User: Which surface of the target does this antibody Fv cover? The target is a putative beta-lactamase-inhibitor-like PepSY-like domain-containing protein from Bacteroidota.

Target: MKKSLLVLSTALLSVTIAFAQQKNAAVPTVARQAFEKSFPGATKVKWEKEKSDYEVNFMMSGKQMSVLYDNAGTLKETEEKIAISELPASAVAYVKQHHKNAAIKEAAKISKSDGTLNYEAEVNKTDLIFDQAGKFIRQEK

Starting design: VH: QVQLVQSGAEVKKPGASVKVSCKAFGYDFINYRVHWVRQAPGQGLEWVGWIFPAYDITNYAQKFQGRVTMTRDTSISTAYMELSRLRSDDTAVYYCARQLLPWSELDIWGQGTMVTVSS VL: DIQMTQSPSSVSASVGDRVTIACRASESIHNNLNWYQQRPGKAPQLLIYAASNLHSGVPSRFSGSGSGTDFTLTINSLQPEDFATYYCQQHTNGYYTFGGGTKLEIK

The predicted pose of the binder on its target:
Amino acid sequence: MKKSLLVLSTALLSVTIAFAQQKNAAVPTVARQAFEKSFPGATKVKWEKEKSDYEVNFMMSGKQMSVLYDNAGTLKETEEKIAISELPASAVAYVKQHHKNAAIKEAAKISKSDGTLNYEAEVNKTDLIFDQAGKFIRQEK
Amino acid sequence: QVQLVQSGAEVKKPGASVKVSCKAFGYDFINYRVHWVRQAPGQGLEWVGWIFPAYDITNYAQKFQGRVTMTRDTSISTAYMELSRLRSDDTAVYYCARQLLPWSELDIWGQGTMVTVSS
Amino acid sequence: DIQMTQSPSSVSASVGDRVTIACRASESIHNNLNWYQQRPGKAPQLLIYAASNLHSGVPSRFSGSGSGTDFTLTINSLQPEDFATYYCQQHTNGYYTFGGGTKLEIK
Repeated sequence: MKKSLLVLSTALLSVTIAFAQQKNAAVPTVARQAFEKSFPGATKVKWEKEKSDYEVNFMMSGKQMSVLYDNAGTLKETEEKIAISELPASAVAYVKQHHKNAAIKEAAKISKSDGTLNYEAEVNKTDLIFDQAGKFIRQEK
Repeated sequence: QVQLVQSGAEVKKPGASVKVSCKAFGYDFINYRVHWVRQAPGQGLEWVGWIFPAYDITNYAQKFQGRVTMTRDTSISTAYMELSRLRSDDTAVYYCARQLLPWSELDIWGQGTMVTVSS
Repeated sequence: DIQMTQSPSSVSASVGDRVTIACRASESIHNNLNWYQQRPGKAPQLLIYAASNLHSGVPSRFSGSGSGTDFTLTINSLQPEDFATYYCQQHTNGYYTFGGGTKLEIK
């Protein structure tokens, strides 16, 4: 699924907080239970409906994170906000080369259920997606 | 308590198959990958593969493709590794380990299962 | 295939010493490297993740550094309980590789 495979800037930005009012939407019990069991001690927990899936944004161990669950409580994707210095050097180099005078605003590490690990750099309100080695894959939004 | 408990030691002849079990306690079994790592006597650790129980998704080291099958039974929170066409150099301790959600580290390990392959 | 080379294969040191163990990847793995300790007859235990982060409960005398292809595990002020074999481990696109191990013997 294109949307479930793509980390939207809304998952990394305060836009996900702007959707906090959807917290009252019916979150499947199985997803809520899976989250509580997997991430004990999470704080600032905010759920959002994302198409047919459910995204939870939270803080844990000083890190901002989000997790995407389907309606059966199966984890599809996890995102962790990281420092820009934790991006692969080749990803940073790509941004400097192809987006001159633009600063990386935010960075994230994305783990998918199929074992894929990606990095995301937000530049000019768009998300640049890199593979685990730091090679550019695609631009989103 | 979070823990992984493995089945007991096995002795097999060359050409046979072995199936080792790994029962999970105290965590959300379906949403954590379970890895299998082996260690031949006096040797280092060798990664065999993992299973993601929620979707029955597997990933195997190239060396074991075609000989290993990883399965699970979610109703009893148990993962299995079956290795077929055994050879004497498959003699090893086989560990299961939980991959800490969501990243790469293997934070909880089973006690190991000794599999001996001898004629 | 990403190969992981550890050196030395063994080291002998005294209590109180500083020991360093090296791990080299055959290609860049960024910081996607973990360190494990295995005491004789026991399962491995996680020490360090993402090259430099201590796992919960690991003593502060352990530290990790490096990125790209060259990584180091350092043990400051070696203790008798640190007698073990140490393994580095990389992950790339769902595939895992362990280094060959470094056996640390305490005099």

Model: It covers strands and loops around target L75 and S113, reaching helical S38 and E86. Binder residues carry HC or LC for heavy or light chain, numbered sequentially along each; unprefixed residues are the target's. Every structure and binding effect here is computed, not measured.

User: Would HC L100G + HC P102T + LC N53K be a gain or a loss for binding?

Model: A large predicted gain, making this the working design. LC 53, previously free, forms a salt bridge with E86, though near the like-charged K63. HC 102 trades packing against M65 and T78 for a backbone hydrogen bond to K109. HC 100 has no steady contact either way. The charge pair may help, but this trial cannot separate the changes.

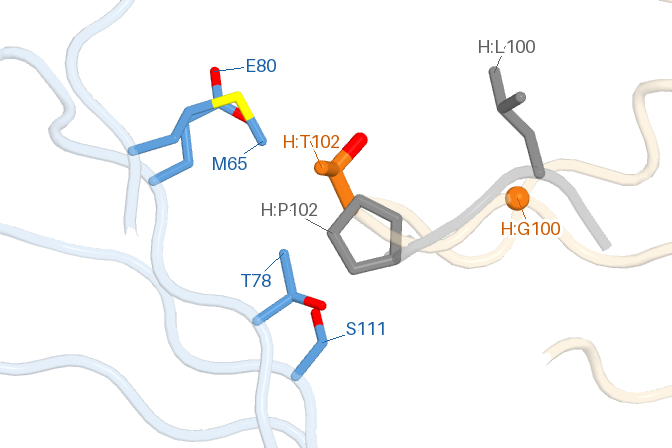
HC P102T + HC L100G near target M65, T78 and S111, with old side chains gray, new ones orange and target residues blue. These views use one predicted model apiece and draw its polar contacts as dashes; only those that persist from model to model count as bonds in the text.

User: How does HC R33Y + LC N32G alter recognition of the target?

Model: Predicted recognition worsens sharply. The arginine hydrogen-bonds to the backbone of K112 and S113, and the asparagine rests against Q132. The variant cannot be placed reliably, so its contacts are unknown.

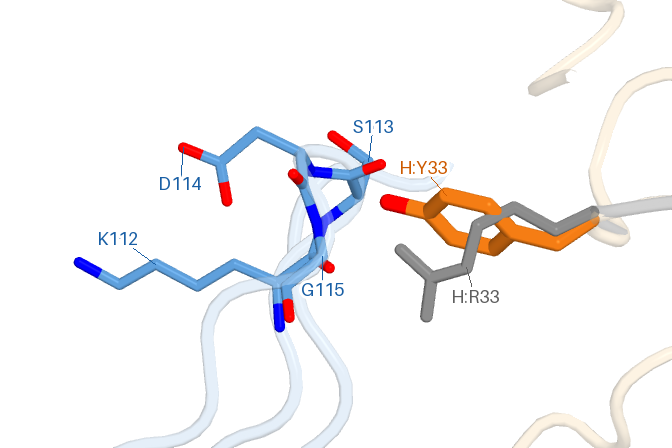
HC R33Y, overlaid on the working design's pose, near target K112 and S113.

User: Suppose HC N31H + HC Y32S + LC N31K is introduced. What happens to binding?

Model: It is expected to weaken greatly. HC N31 hydrogen-bonds to the backbone of G73 and L75, HC Y32 leans on S38, and LC N31 grazes Y119. No trustworthy pose emerges afterward; histidine may fit that backbone less well than a compact amide.

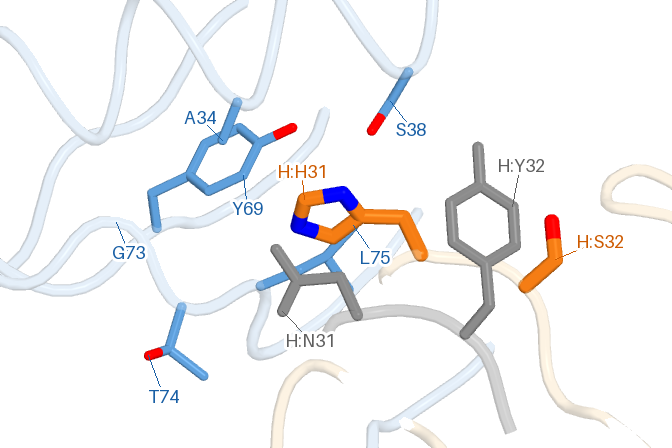
HC N31H + HC Y32S near target S38, G73 and L75.

User: Is the HC L101H + LC N32H variant a weaker or stronger partner?

Model: Much weaker, the prediction suggests, with its position unresolved. The leucine sits against hydrophobic F39 and L75, which plausibly suit a polar histidine poorly. Replacing LC N32 beside Q132 could also contribute.

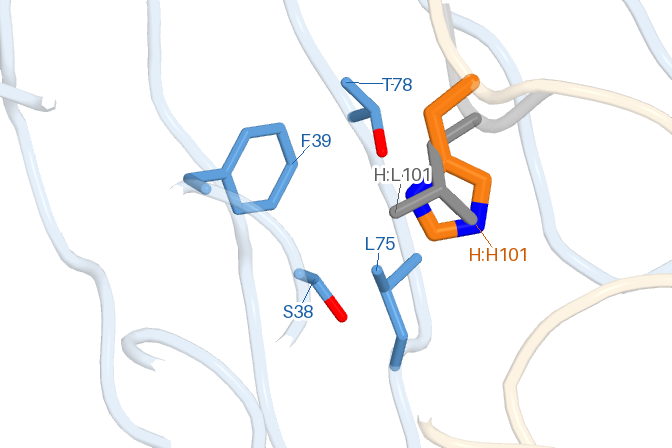
HC L101H, overlaid on the working design's pose, near target F39 and L75.

User: Is HC D28L + HC N31S + LC N31F a stronger or weaker binder than the working design?

Model: Far weaker, as modelled. The changes affect HC D28's contact with A34, HC N31's bonds to the target backbone and LC N31's light touch on Y119. Serine may be too short to keep those bonds, but there is no dependable pose to check.

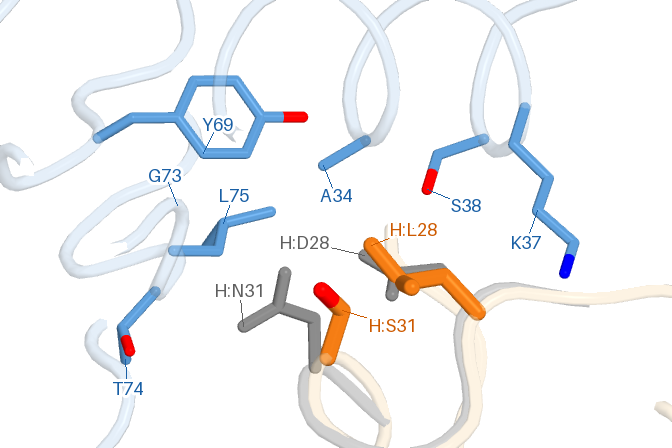
HC N31S + HC D28L, overlaid on the working design's pose, near target A34, G73 and L75.

User: Would HC Y32N + HC Y55S + LC G94K be a gain or a loss?

Model: A predicted gain, and all three carry forward. LC K94 packs against G115, which glycine only brushes, and LC T92 picks up Q132 as LC N32 and LC H91 release it. The tyrosines' contacts vanish: HC 32 with S38, and HC 55 with D70 and T74. With so much lost, the contacts don't readily explain the gain.

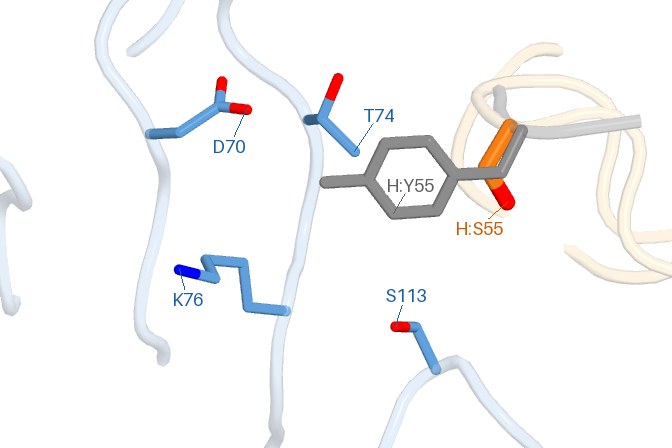
HC Y55S near target D70 and T74.

User: How does HC D28Q + HC R33D + LC H30L alter recognition?

Model: Computed recognition worsens greatly, leaving the pose uncertain. In the working design, HC D28 meets A34 and K37, HC R33 bonds to the K112 and S113 backbone, and LC H30 bonds to the E86 backbone beside P88 and Y119. Aspartate and leucine side chains cannot donate hydrogen bonds, a possible cause.

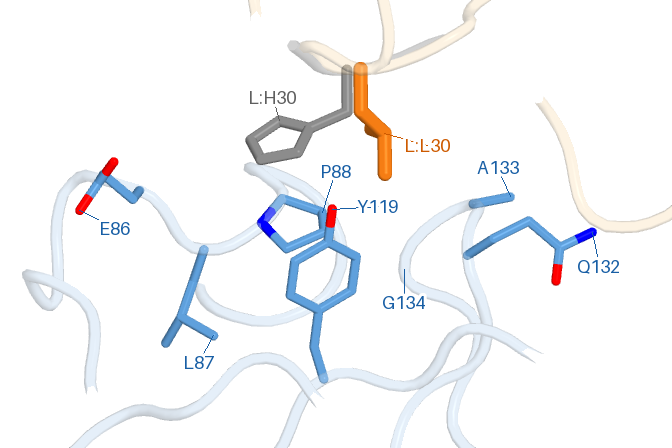
LC H30L, overlaid on the working design's pose, near target E86, P88 and Y119.

User: Suppose HC N32Y + HC T102P goes in. What happens to binding?

Model: It is predicted to improve, so both starting residues return to the working design. Tyrosine packs against and hydrogen-bonds to S38, where asparagine has no lasting contact. Proline meets T78 instead of threonine's M65. Meanwhile HC W103 leaves E80 and K109 for L75, K76 and E77, perhaps reflecting a reshaped loop. Either change could be responsible.

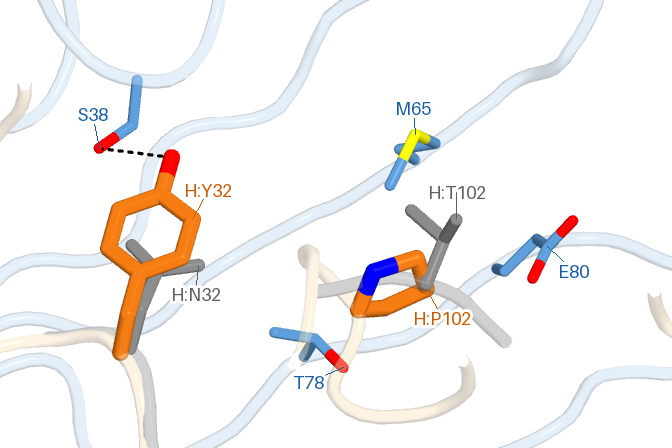
HC T102P + HC N32Y near target S38, M65 and T78.

User: Is HC N31L + HC R33S + LC T92M a weaker or stronger partner?

Model: Much weaker in the prediction, with no settled placement. It replaces the side chains that bond to the backbone at G73 and L75 and at K112 and S113, plus the threonine against Q132. Disturbing both polar anchors is a likely cost.

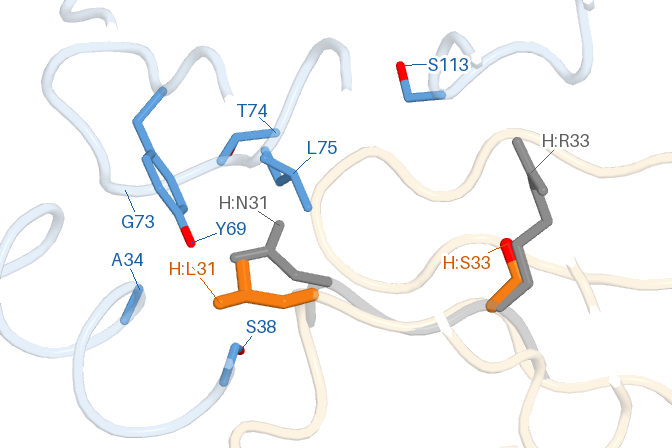
HC N31L + HC R33S, overlaid on the working design's pose, near target G73, L75 and S113.

User: Is HC D28T + HC W103Y + LC H30S stronger or weaker than the working design?

Model: Weaker, by prediction. Tryptophan spans L75 to T78 and S111 to S113, whereas the smaller tyrosine rests only on E80. LC S30 keeps the E86 backbone bond but loses histidine's packing, and HC T28 merely skims A34 and K37. The LC K53 salt bridge also goes. New light-chain hydrogen bonds apparently fail to compensate.

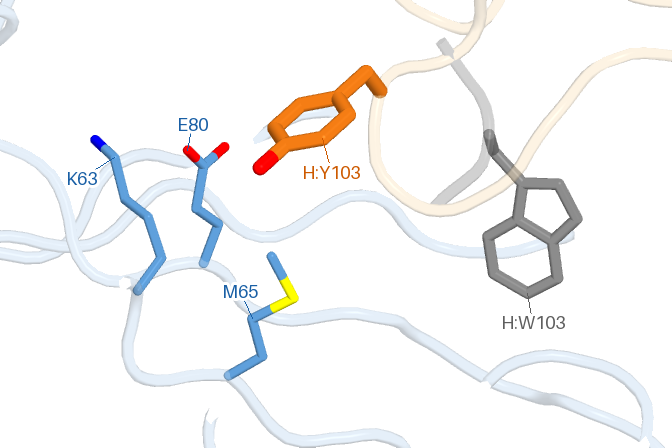
HC W103Y near target K63, M65 and E80, with the old binder overlaid on the new pose.

User: Would HC I30T + HC W50N + HC P102Q be a gain or a loss?

Model: A large computed loss. HC W50's broad ring covers D114 and G115, while asparagine holds neither. HC 30 loses a faint touch on G73, HC 102 shifts from T78 to M65, and HC W103 slips back toward E80 and K109. Poorer aromatic packing may be the cost.

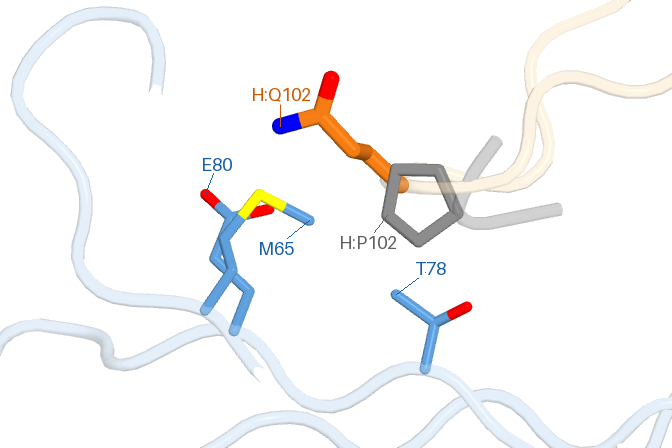
HC P102Q near target M65, T78 and E80.

User: How does HC R33Y + HC L101D alter recognition?

Model: Modelled recognition worsens severely, and no credible pose remains. Besides replacing the arginine at K112 and S113, this puts a charge where leucine meets F39 and L75. Burying a carboxylate against hydrophobic residues is usually costly.

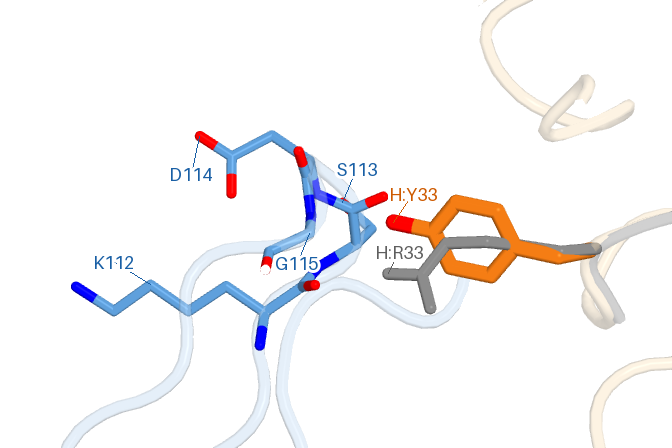
HC R33Y, overlaid on the working design's pose, near target K112 through G115.

User: Suppose the binder takes HC R33Y + HC W103D + LC K53N. What happens?

Model: Binding is expected to weaken greatly. HC D103 exchanges tryptophan's broad packing for a salt bridge with K109, close to the like-charged E80. LC N53 loses the E86 salt bridge. HC Y33 keeps the backbone bonds to K112 and S113 and also reaches G115, so the other two changes look likelier causes.

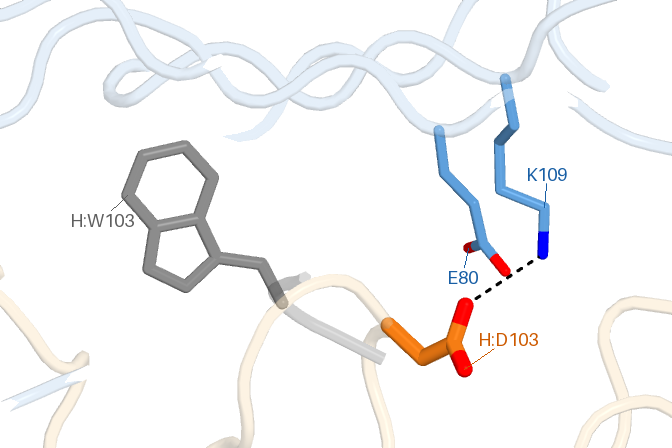
HC W103D near target E80 and K109, with the old binder overlaid on the new pose.

User: Is HC D28T + HC A54D + HC W103Y a weaker or stronger partner?

Model: Far weaker, as computed, and its contacts cannot be read reliably. The threonine and tyrosine, replacing residues against A34 and the L75 region, also appear in an earlier, milder loss. That hints that aspartate suits alanine's place against T74 poorly, although the variants also differ at LC 30.

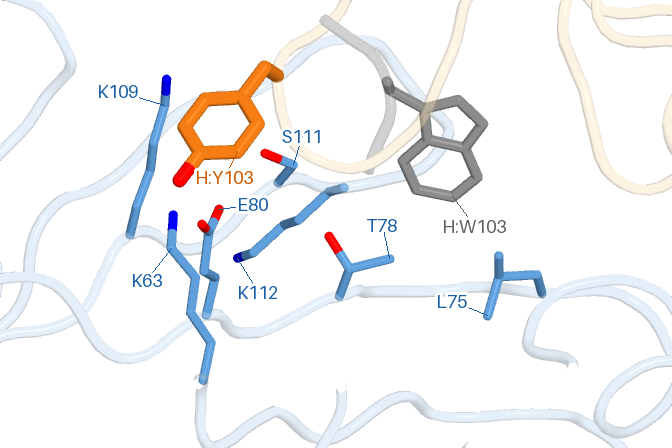
HC W103Y, overlaid on the working design's pose, near target L75, T78 and S111.

User: Is HC P102L + LC N32M stronger or weaker than the working design?

Model: Weaker, as predicted. In the working design LC N32 hydrogen-bonds to K109 and Y119; methionine instead packs against L117, Y119 and Q132. HC 102 leaves T78 for M65 and a backbone bond to K109, while HC W103 gives up L75 and K76 for E80 and K109. The new contacts seem a poor exchange.

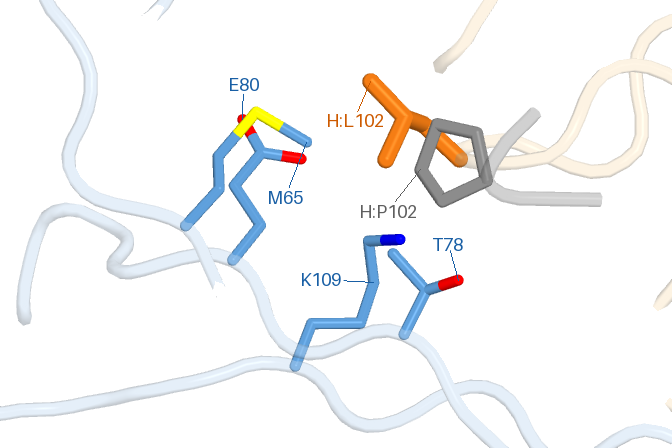
HC P102L near target M65, T78 and K109.

User: Would HC I30V + HC N31G + HC Y32R be a gain or a loss?

Model: A large predicted loss. None of the new residues holds the target steadily, so HC 30's brush with G73, HC 31's bonds to G73 and L75, and HC 32's grip on S38 disappear. HC A54 and HC L101 also lose T74 and L75 respectively, suggesting this loop steadies its neighbours.

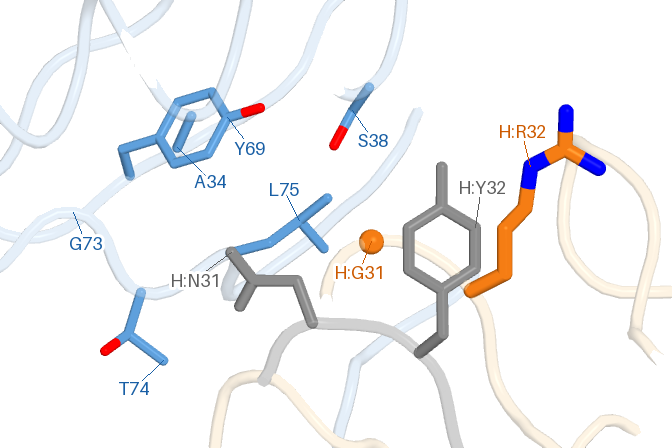
HC N31G + HC Y32R near target S38, G73 and L75.

User: Which design ranks best overall?

Model: The one carrying HC L100G + HC Y55S + LC N53K + LC G94K, predicted to bind far better than the start.

Final design: VH: QVQLVQSGAEVKKPGASVKVSCKAFGYDFINYRVHWVRQAPGQGLEWVGWIFPASDITNYAQKFQGRVTMTRDTSISTAYMELSRLRSDDTAVYYCARQGLPWSELDIWGQGTMVTVSS VL: DIQMTQSPSSVSASVGDRVTIACRASESIHNNLNWYQQRPGKAPQLLIYAASKLHSGVPSRFSGSGSGTDFTLTINSLQPEDFATYYCQQHTNKYYTFGGGTKLEIK

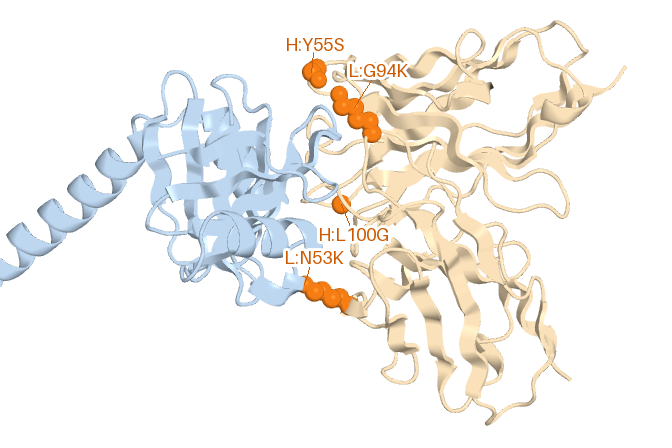
The final complex, with the target pale blue, the binder pale orange and side chains that differ from the start as orange spheres.

User: What does this target want from a binder?

Model: Every trial combines changes, so preferences at single positions are inferences. The predictions favor side chains that hydrogen-bond to exposed target backbone: HC N31 at G73 and L75, HC R33 at K112 and S113, and LC H30 at E86.

For packing, they favor hydrophobic HC L101 against F39 and L75, small HC A54 against T74, and aromatic rings: HC W103 across the L75 and S111 stretches, HC W50 on D114 and G115, and HC Y32 on S38. Proline suits HC 102 in the final setting, although it and HC Y32 are each absent from some improved variants. On the light chain, they favor positive LC K53 near E86, polar LC N32 by K109 and Y119, and possibly LC K94 against G115.

They disfavor polar or charged residues at HC 101, smaller replacements for either tryptophan, acids at HC 33 or HC 54, and every tested replacement of HC N31.